Target, bacterial ferrous iron transport protein A: MRNLTHGKLNTEYIIKAVETNDKELKEFLFTLGCYEGETVTIISILAENYVIAVKDARYSIDKDLAEVISI

Starting binder, a 115-residue nanobody (VHH): QVQLQESGGGLVQPGGSLRLSCAASGSIGPIPYFGWYRQPPGKQREWVATILLKGSTAYADSVKGRFAISRDNAKNTVYLQMNDLKPEDTAVYYCNAKEGDVESWGQGTQVTVSS

Computed backbone of the complex, before any changes:
């Protein structure tokens, strides 16, 4: 039950699943490259916002989105 | 069927602020997905920020900490507060909404950051 909010900074993780029944949320994360088998790295955390690196791009996602990314 | 109307663009000096608004009409209920995109001069349209129905947000790295997306569900309106504007933020900004399989776009509003 480990999700991205449990990850260490500057550590590469492989996404195991996107764990949500919210279709729009899951589809949105898919458009960023956040899906099973893809790698994700947390670059920084500020006020529960996670700057992540995925597919050579960086995004800032809030805690709610980070919580659904299983690692 | 959903119609989107942007407003709030304009000319601003570097370091300045603008607030964009986008009102949605023609929807039965609250819009599940709002996004802001922008198209800089001579470049492809790029994603800026997204807000979901329950308030979850995400931002492109280039605007993190400077832009804030928000929504008012009663008005079916999404906002983009843009602070500490830079010349690189110059673009036509487009509002985007998704409801089921239907995607809608506004006509765009020009933001110009220039000394």

The site on the target combined a helical surface (Glu24, Leu25, Phe28 and Leu65) with a strand running from Arg58 to Asp62. The binder's second complementarity-determining region (CDR2) paired with this strand, its Thr57 and Tyr59 forming backbone hydrogen bonds to target Asp62 and Ser60. Binder Tyr33, Trp47, Thr50 and Ala58 surrounded target Phe28.

Residues are numbered sequentially along each chain, not by an antibody scheme. All structures and binding effects described here came from computation rather than measurement.

## Step 1: T50G/D101S

T50G/D101S ranked lower than the starting design. Binder Thr50 had rested against target Phe28, while Asp101 in CDR3 only grazed target Lys23. The variant could not be placed with confidence, so its contacts were unknown, although glycine may have left a gap beside the target's ring. The starting design remained the parent sequence.

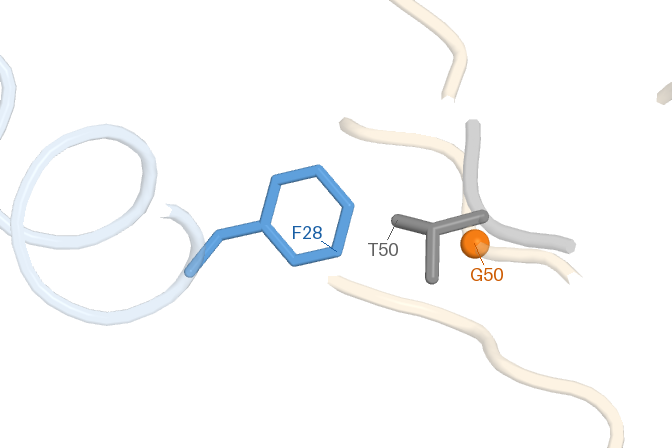
T50G beside target Phe28, with the old side chain in gray, the new residue in orange and the target in blue. Only one of the repeated predictions is pictured each time, with dashes for its possible hydrogen bonds; the text goes by what most predictions agree on, which may be fewer bonds.

## Step 2: P32N/S56Y/G100D

With P32N/S56Y/G100D, the nanobody was less likely to bind, by the model. Binder Pro32 had contacted target Glu24, which binder Gly100 also brushed, and binder Ser56 had met target Leu65. All three replacements added bulk and may have crowded the interface, but no reliable pose emerged to show this. None was kept.

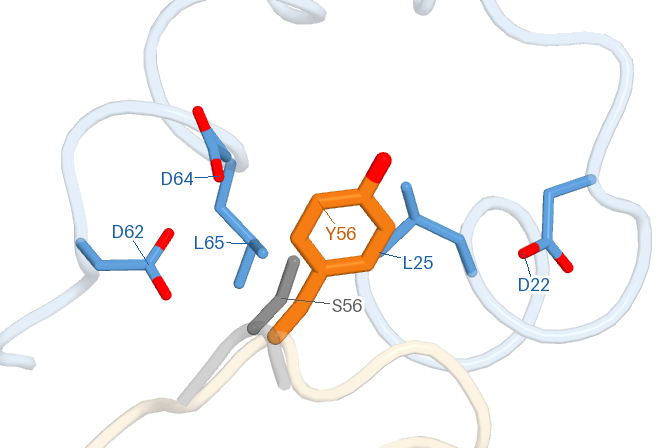
S56Y with target Asp22, Leu25, Asp62, Asp64 and Leu65.

## Step 3: L52F

The L52F variant was predicted to bind more tightly. In CDR2, Leu52 had packed only against target Leu25, whereas phenylalanine also reached target Glu24, Phe28 and Leu65. The broader ring probably covered this largely hydrophobic patch more fully. Target Glu24 also gained packing from binder Tyr33 and a hydrogen bond from the backbone of binder Gly100. This variant became the parent sequence.

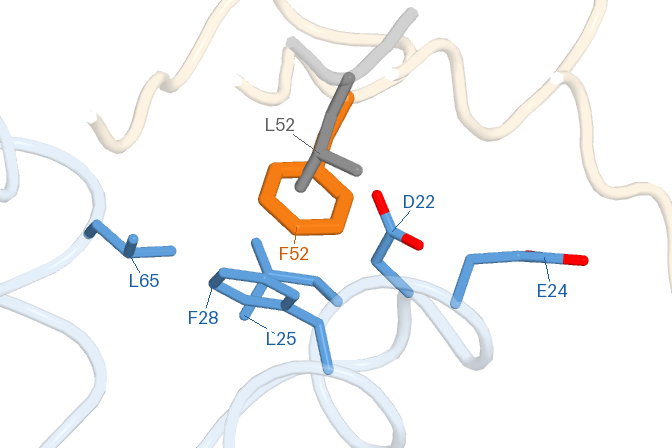
L52F among target Asp22, Glu24, Leu25, Phe28 and Leu65.

## Step 4: Y33K/L53F

Y33K/L53F weakened the modelled interaction. Tyr33 in CDR1 had lain against target Glu24 and Phe28, but lysine only skimmed the latter. Binder Phe53 found no lasting contact. Binder Lys98 gained salt bridges to target Glu24 and Glu27, which apparently did not offset the lost ring and the contacts that binder Pro32 and Gly100 gave up. Both replacements were discarded.

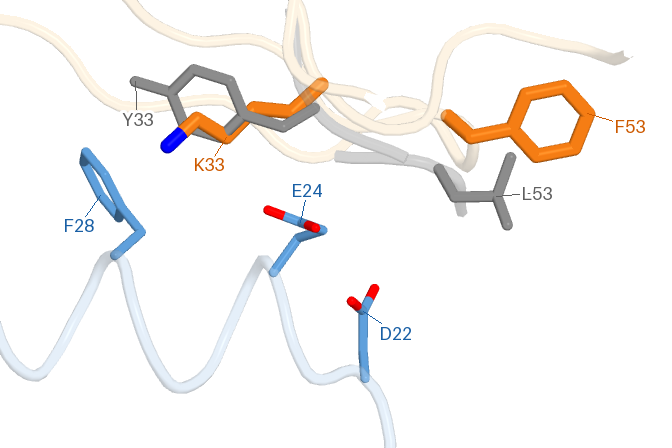
Y33K/L53F with target Asp22, Glu24 and Phe28.

## Step 5: G29T/Y33R/F34W/F52L

G29T/Y33R/F34W/F52L ranked below the parent sequence and was dropped. Returning binder position 52 to leucine removed its contacts with target Glu24 and Leu65, and binder Arg33 packed only against target Phe28. Binder positions 29 and 34 had no stable target contact before or after. Given step 3, losing the phenylalanine probably contributed.

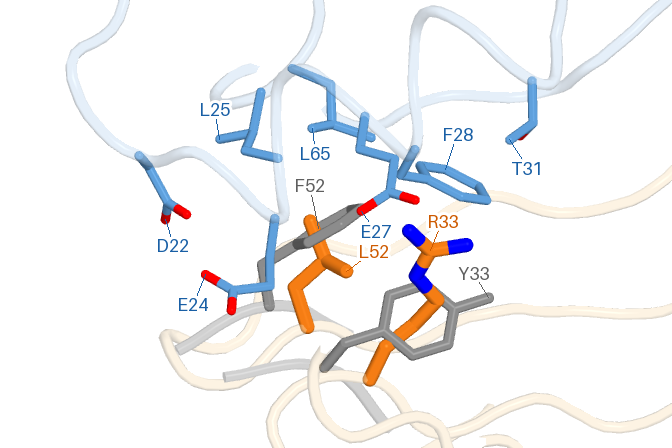
F52L/Y33R with target residues including Glu24, Leu25, Phe28 and Leu65.

## Step 6: G55H/T57Y

G55H/T57Y made the modelled interaction much stronger. Binder Tyr57 kept the backbone bonds to target Asp62, traded threonine's side-chain hydrogen bond for packing against that residue, and hydrogen-bonded to target Asn49. Binder His55, like glycine, hardly met target Asp62, and binder Ser56 loosened from target Leu65. Tyrosine's longer reach was the likelier source of the gain, though it was not tested alone. Both replacements were carried forward.

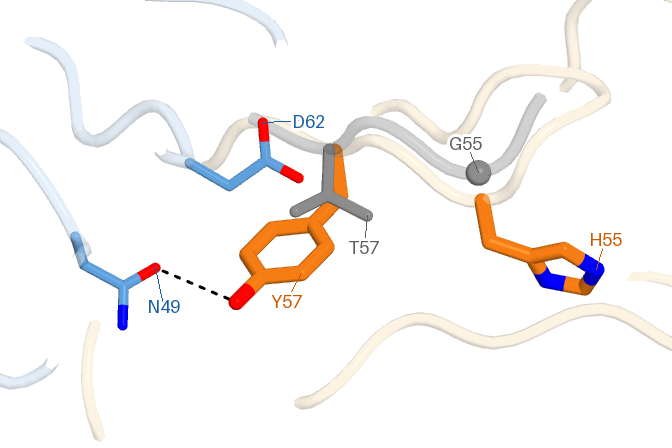
T57Y/G55H with target Asn49 and Asp62.

## Step 7: S56R/Y57I

The S56R/Y57I variant was predicted to bind far more weakly. Binder Ile57 preserved the strand pairing but could not hydrogen-bond to target Asn49. Binder Arg56 pressed against target Leu25, Asp64 and Leu65, while binder Phe52 and Ala58 lost target Leu65 and Ile61, respectively. The long arginine may have displaced its neighbours. The parent sequence was retained.

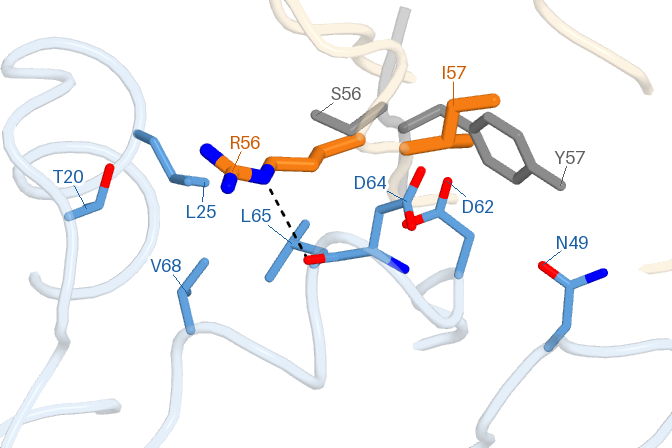
Y57I/S56R with target residues including Leu25, Asn49, Asp62, Asp64 and Leu65.

## Step 8: S56Y/Y59F

S56Y/Y59F ranked far lower and was not kept. Binder Ser56 had sat lightly among target Leu25, Asp62, Asp64 and Leu65, where a tyrosine ring may not have fitted. Binder Tyr59 had bonded to target Ser60 through its backbone, which phenylalanine could in principle also do. The variant's placement was too uncertain to check either idea.

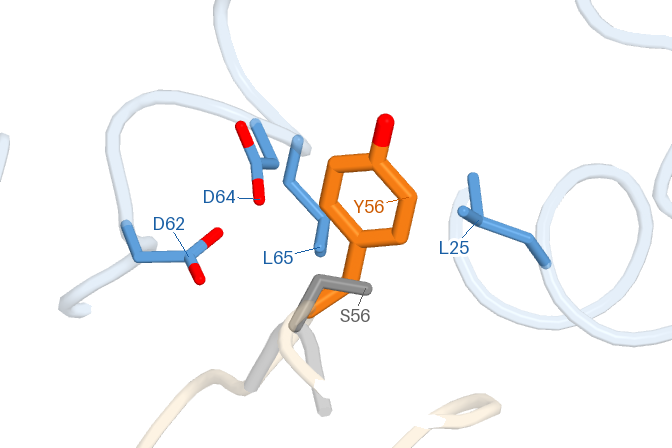
S56Y, with the variant laid onto the earlier design's pose, beside target Leu25, Asp62, Asp64 and Leu65.

## Step 9: Y33H/F52Y/Y57L

Y33H/F52Y/Y57L left the nanobody much less likely to bind, by the model. Without a dependable pose, only the earlier contacts offered clues. Histidine shrank the ring against target Phe28, tyrosine brought a hydroxyl to the patch around target Leu25, and leucine lacked a group to bond with target Asn49. Any of these might have contributed, and all were set aside.

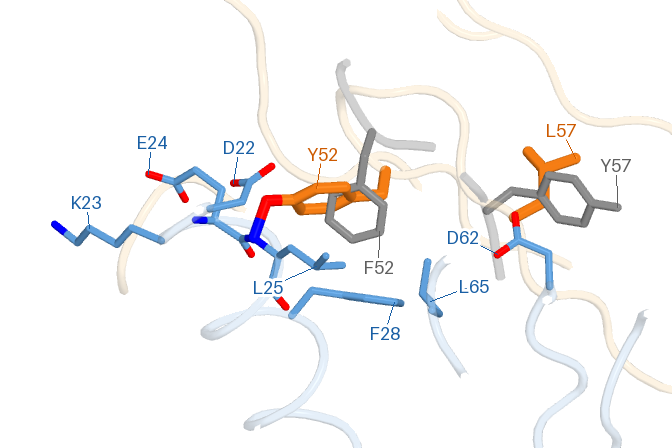
F52Y/Y57L with target residues including Glu24, Leu25, Phe28, Asp62 and Leu65.

## Step 10: Y59I

Y59I alone gave a weaker modelled interaction. The backbone bond to target Ser60 survived and binder Ser56 settled against target Asp64 and Leu65, but binder Ala58 lost target Ile61. Exchanging a flat ring for a β-branched side chain may have shifted the paired strand. The parent sequence stayed as it was.

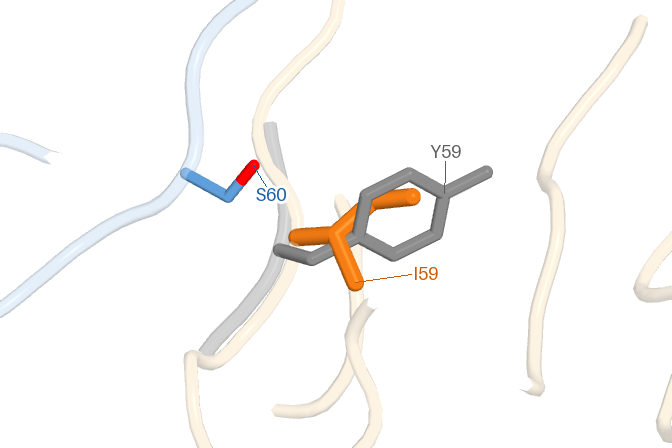
Y59I opposite target Ser60.

## Step 11: Y33R/A58V/Y59F

Y33R/A58V/Y59F ranked higher and became the parent sequence. Binder Val58 added target Tyr59 to alanine's partners, target Phe28 and Ile61, plausibly filling more hydrophobic space. Binder Arg33 and Lys98 formed salt bridges with target Glu24, and binder Phe59 maintained the strand pairing. Meanwhile, binder Phe52 lost target Leu65, and binder Lys64 lost target Ser60. Y33R and Y59F had each appeared in a lower-ranked combination, which pointed toward valine without isolating it.

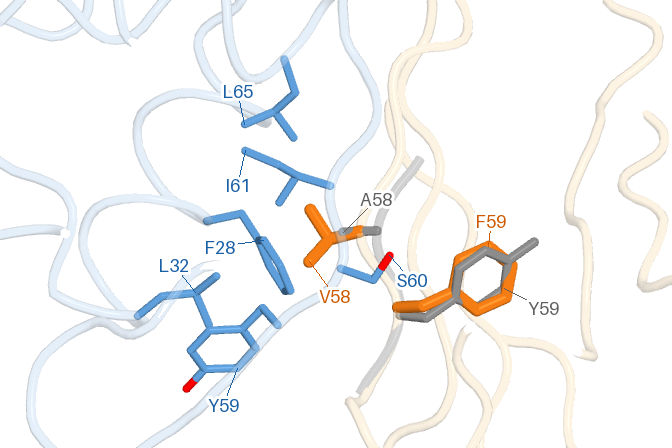
A58V/Y59F with target Phe28, Leu32, Tyr59, Ser60, Ile61 and Leu65.

## Step 12: I28G/H55G/Y57T/F59Y

With I28G/H55G/Y57T/F59Y, predicted binding was much weaker. Binder Thr57 still bonded to target Asp62 but no longer reached target Asn49, a probable cost in view of step 6. Binder Arg33 lost its salt bridge, and binder Val58 lost target Tyr59. The restored binder Tyr59 packed against target Ser60, while neither glycine made appreciable contact. The set was discarded.

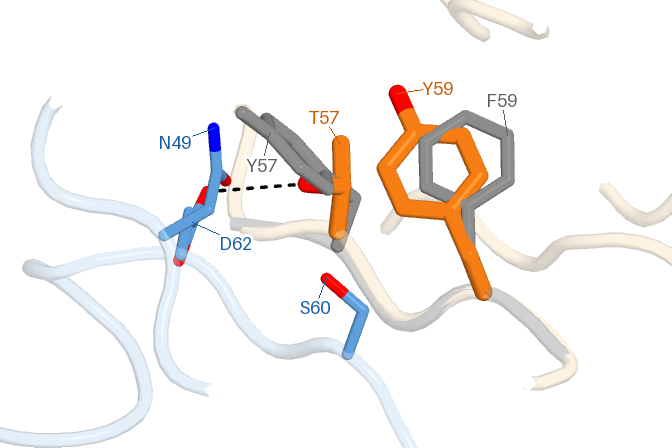
Y57T/F59Y with target Asn49, Ser60 and Asp62.

## Step 13: P32T/H55N/Y57W/G100E

P32T/H55N/Y57W/G100E ranked about level with the parent sequence, which was retained. Binder Trp57 lacked tyrosine's side-chain hydrogen bond but spread over target Asn49, Ser60, Ile61 and Asp62, suggesting that aromatic packing could substitute. Binder Thr32 met target Glu24, whereas binder Arg33 lost its packing. Binder Asp101 gained a salt bridge to target Lys23 but approached the like-charged target Glu24. Binder Asn55 and Glu100 made little or no contact. Gains and losses may have cancelled.

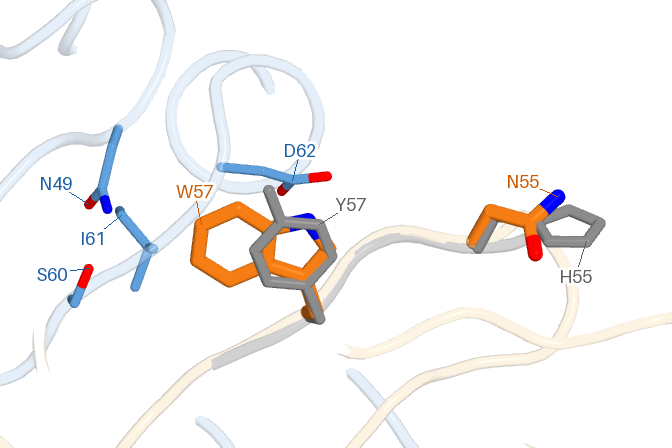
Y57W/H55N with target Asn49, Ser60, Ile61 and Asp62.

## Step 14: I28P/G29T/R33L/H55G

I28P/G29T/R33L/H55G made the nanobody more likely to bind, by the model. Binder Leu33 packed against target Glu24 and Phe28 as arginine had, and the salt bridges from binder positions 33 and 98 disappeared, so they seemed dispensable. Binder Pro32, Phe52 and Ser56 gained target Glu24, Leu65 and Asp64, respectively, although binder Tyr57 lost its packing against target Asn49.

Binder Pro28 and Thr29 made no lasting target contact but may have shaped CDR1, and binder Gly55 stayed peripheral. The four replacements, whose effects could not be separated, were carried forward.

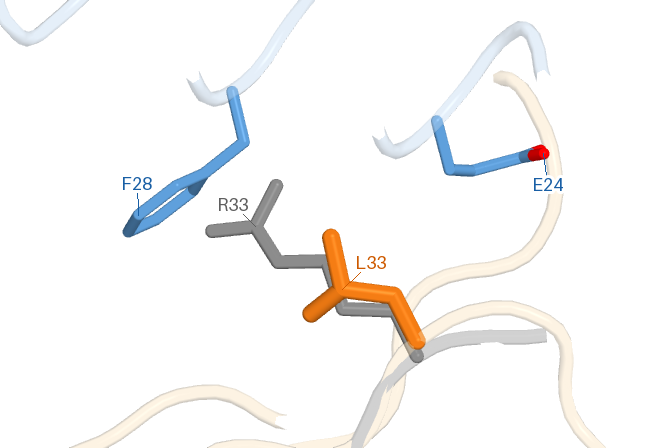
R33L beside target Glu24 and Phe28.

## Step 15: P32Y/L33E/F59T

P32Y/L33E/F59T ranked far below the parent sequence and was dropped. No trustworthy pose was obtained. Glutamate at binder position 33 would have put a negative charge near target Glu24 and Phe28, possibly repelling one and packing poorly against the other. The added bulk at binder position 32 and the missing ring at 59 may also have mattered.

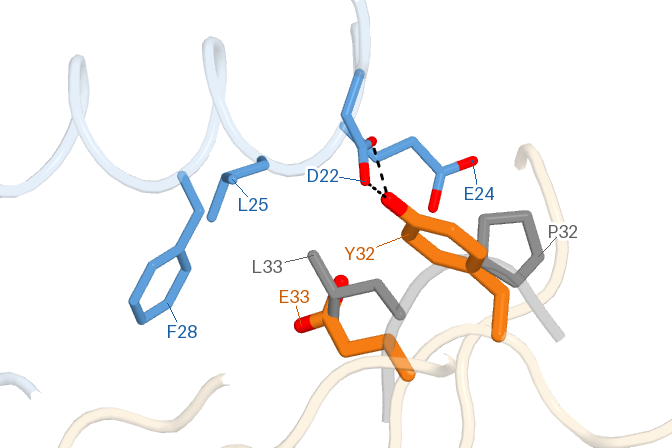
P32Y/L33E with target Asp22, Glu24, Leu25 and Phe28.

## Step 16: P32L/L53R

After P32L/L53R, the modelled interaction was much weaker. Binder Leu32 contacted target Glu24 as proline had, binder Arg53 lost a marginal contact with target Asp22, and binder Val58 no longer reached target Leu65. These small changes did not explain so large a drop. Neither replacement was kept.

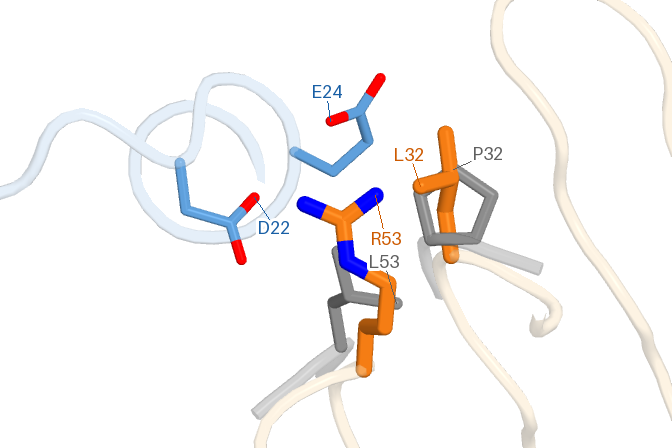
P32L/L53R with target Asp22 and Glu24.

## Step 17: F52I/E99R

By the model, F52I/E99R was far less likely to bind. Binder Phe52 had spanned target Glu24, Leu25, Phe28 and Leu65, whereas Glu99 in CDR3 only brushed target Glu24. Losing the ring was the more plausible cause, although the variant's uncertain pose left this open. The parent sequence was unchanged.

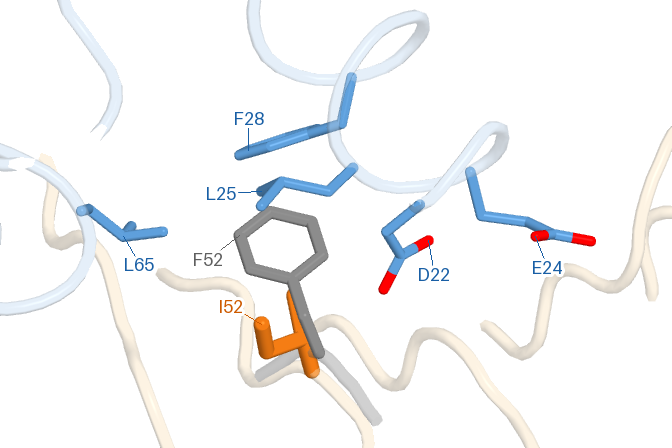
F52I among target Asp22, Glu24, Leu25, Phe28 and Leu65.

## Step 18: S56N

The S56N variant was predicted to bind much more weakly and was discarded. Serine had fitted against target Asp64 and Leu65, but asparagine kept only the latter. Binder Phe52 and Val58 both lost target Leu65, and binder Leu33 lost target Phe28. Even modest extra bulk here appeared to disturb the surrounding packing, consistent with the combinations containing tyrosine or arginine at this position.

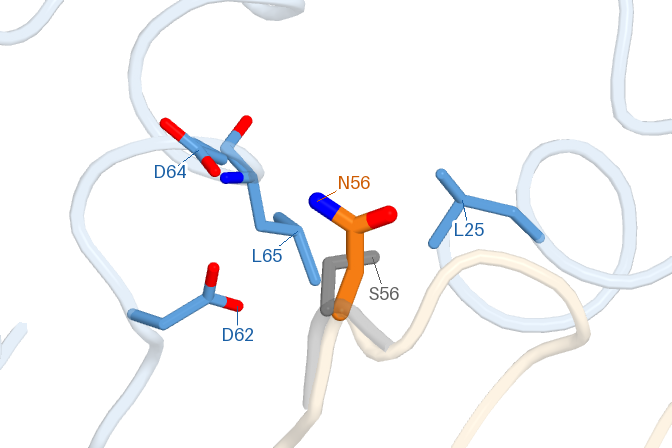
S56N with target Leu25, Asp62, Asp64 and Leu65.

## The resulting design

The best design arose in step 14. It carried I28P/G29T/Y33L/L52F/T57Y/A58V/Y59F, ranked far above the start and had a confidently predicted interface.

Final sequence: QVQLQESGGGLVQPGGSLRLSCAASGSPTPIPLFGWYRQPPGKQREWVATIFLKGSYVFADSVKGRFAISRDNAKNTVYLQMNDLKPEDTAVYYCNAKEGDVESWGQGTQVTVSS

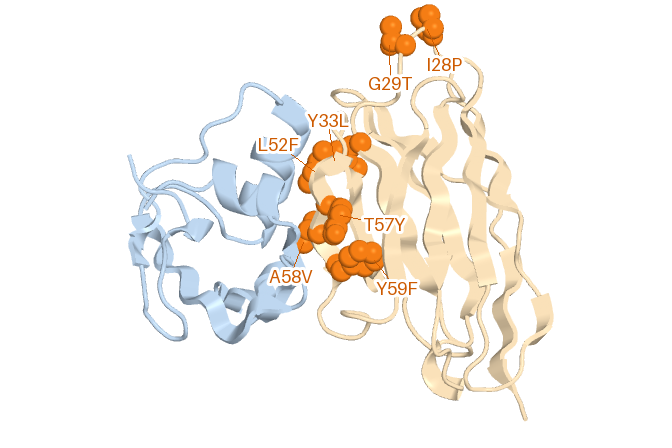
The whole final complex, with the target in pale blue, the binder in pale orange and side chains that differ from the start as orange spheres.

The predictions favored a binder whose CDR2 paired with target Ser60 and Asp62 through the backbone of its positions 59 and 57. Both positions fared best with aromatic side chains: phenylalanine or tyrosine at 59, and at 57 a tyrosine reaching target Asn49, with tryptophan a possible alternative. Against the hydrophobic patch of target Leu25, Phe28 and Leu65, they favored phenylalanine at binder position 52, a small serine at 56 and probably valine at 58, supported by Trp47 and Thr50. Binder Pro32, Leu33 and the Gly100 backbone engaged target Glu24 without needing a salt bridge.

Single replacements argued against leucine at binder position 52, asparagine at 56 and isoleucine at 59. Less directly, the combined replacements suggested avoiding any larger residue at 56, non-aromatic residues at 57, glycine at 50, glutamate at 33 and changes to Leu53. Overall, the predictions favored close hydrophobic and aromatic packing around an intact strand pairing.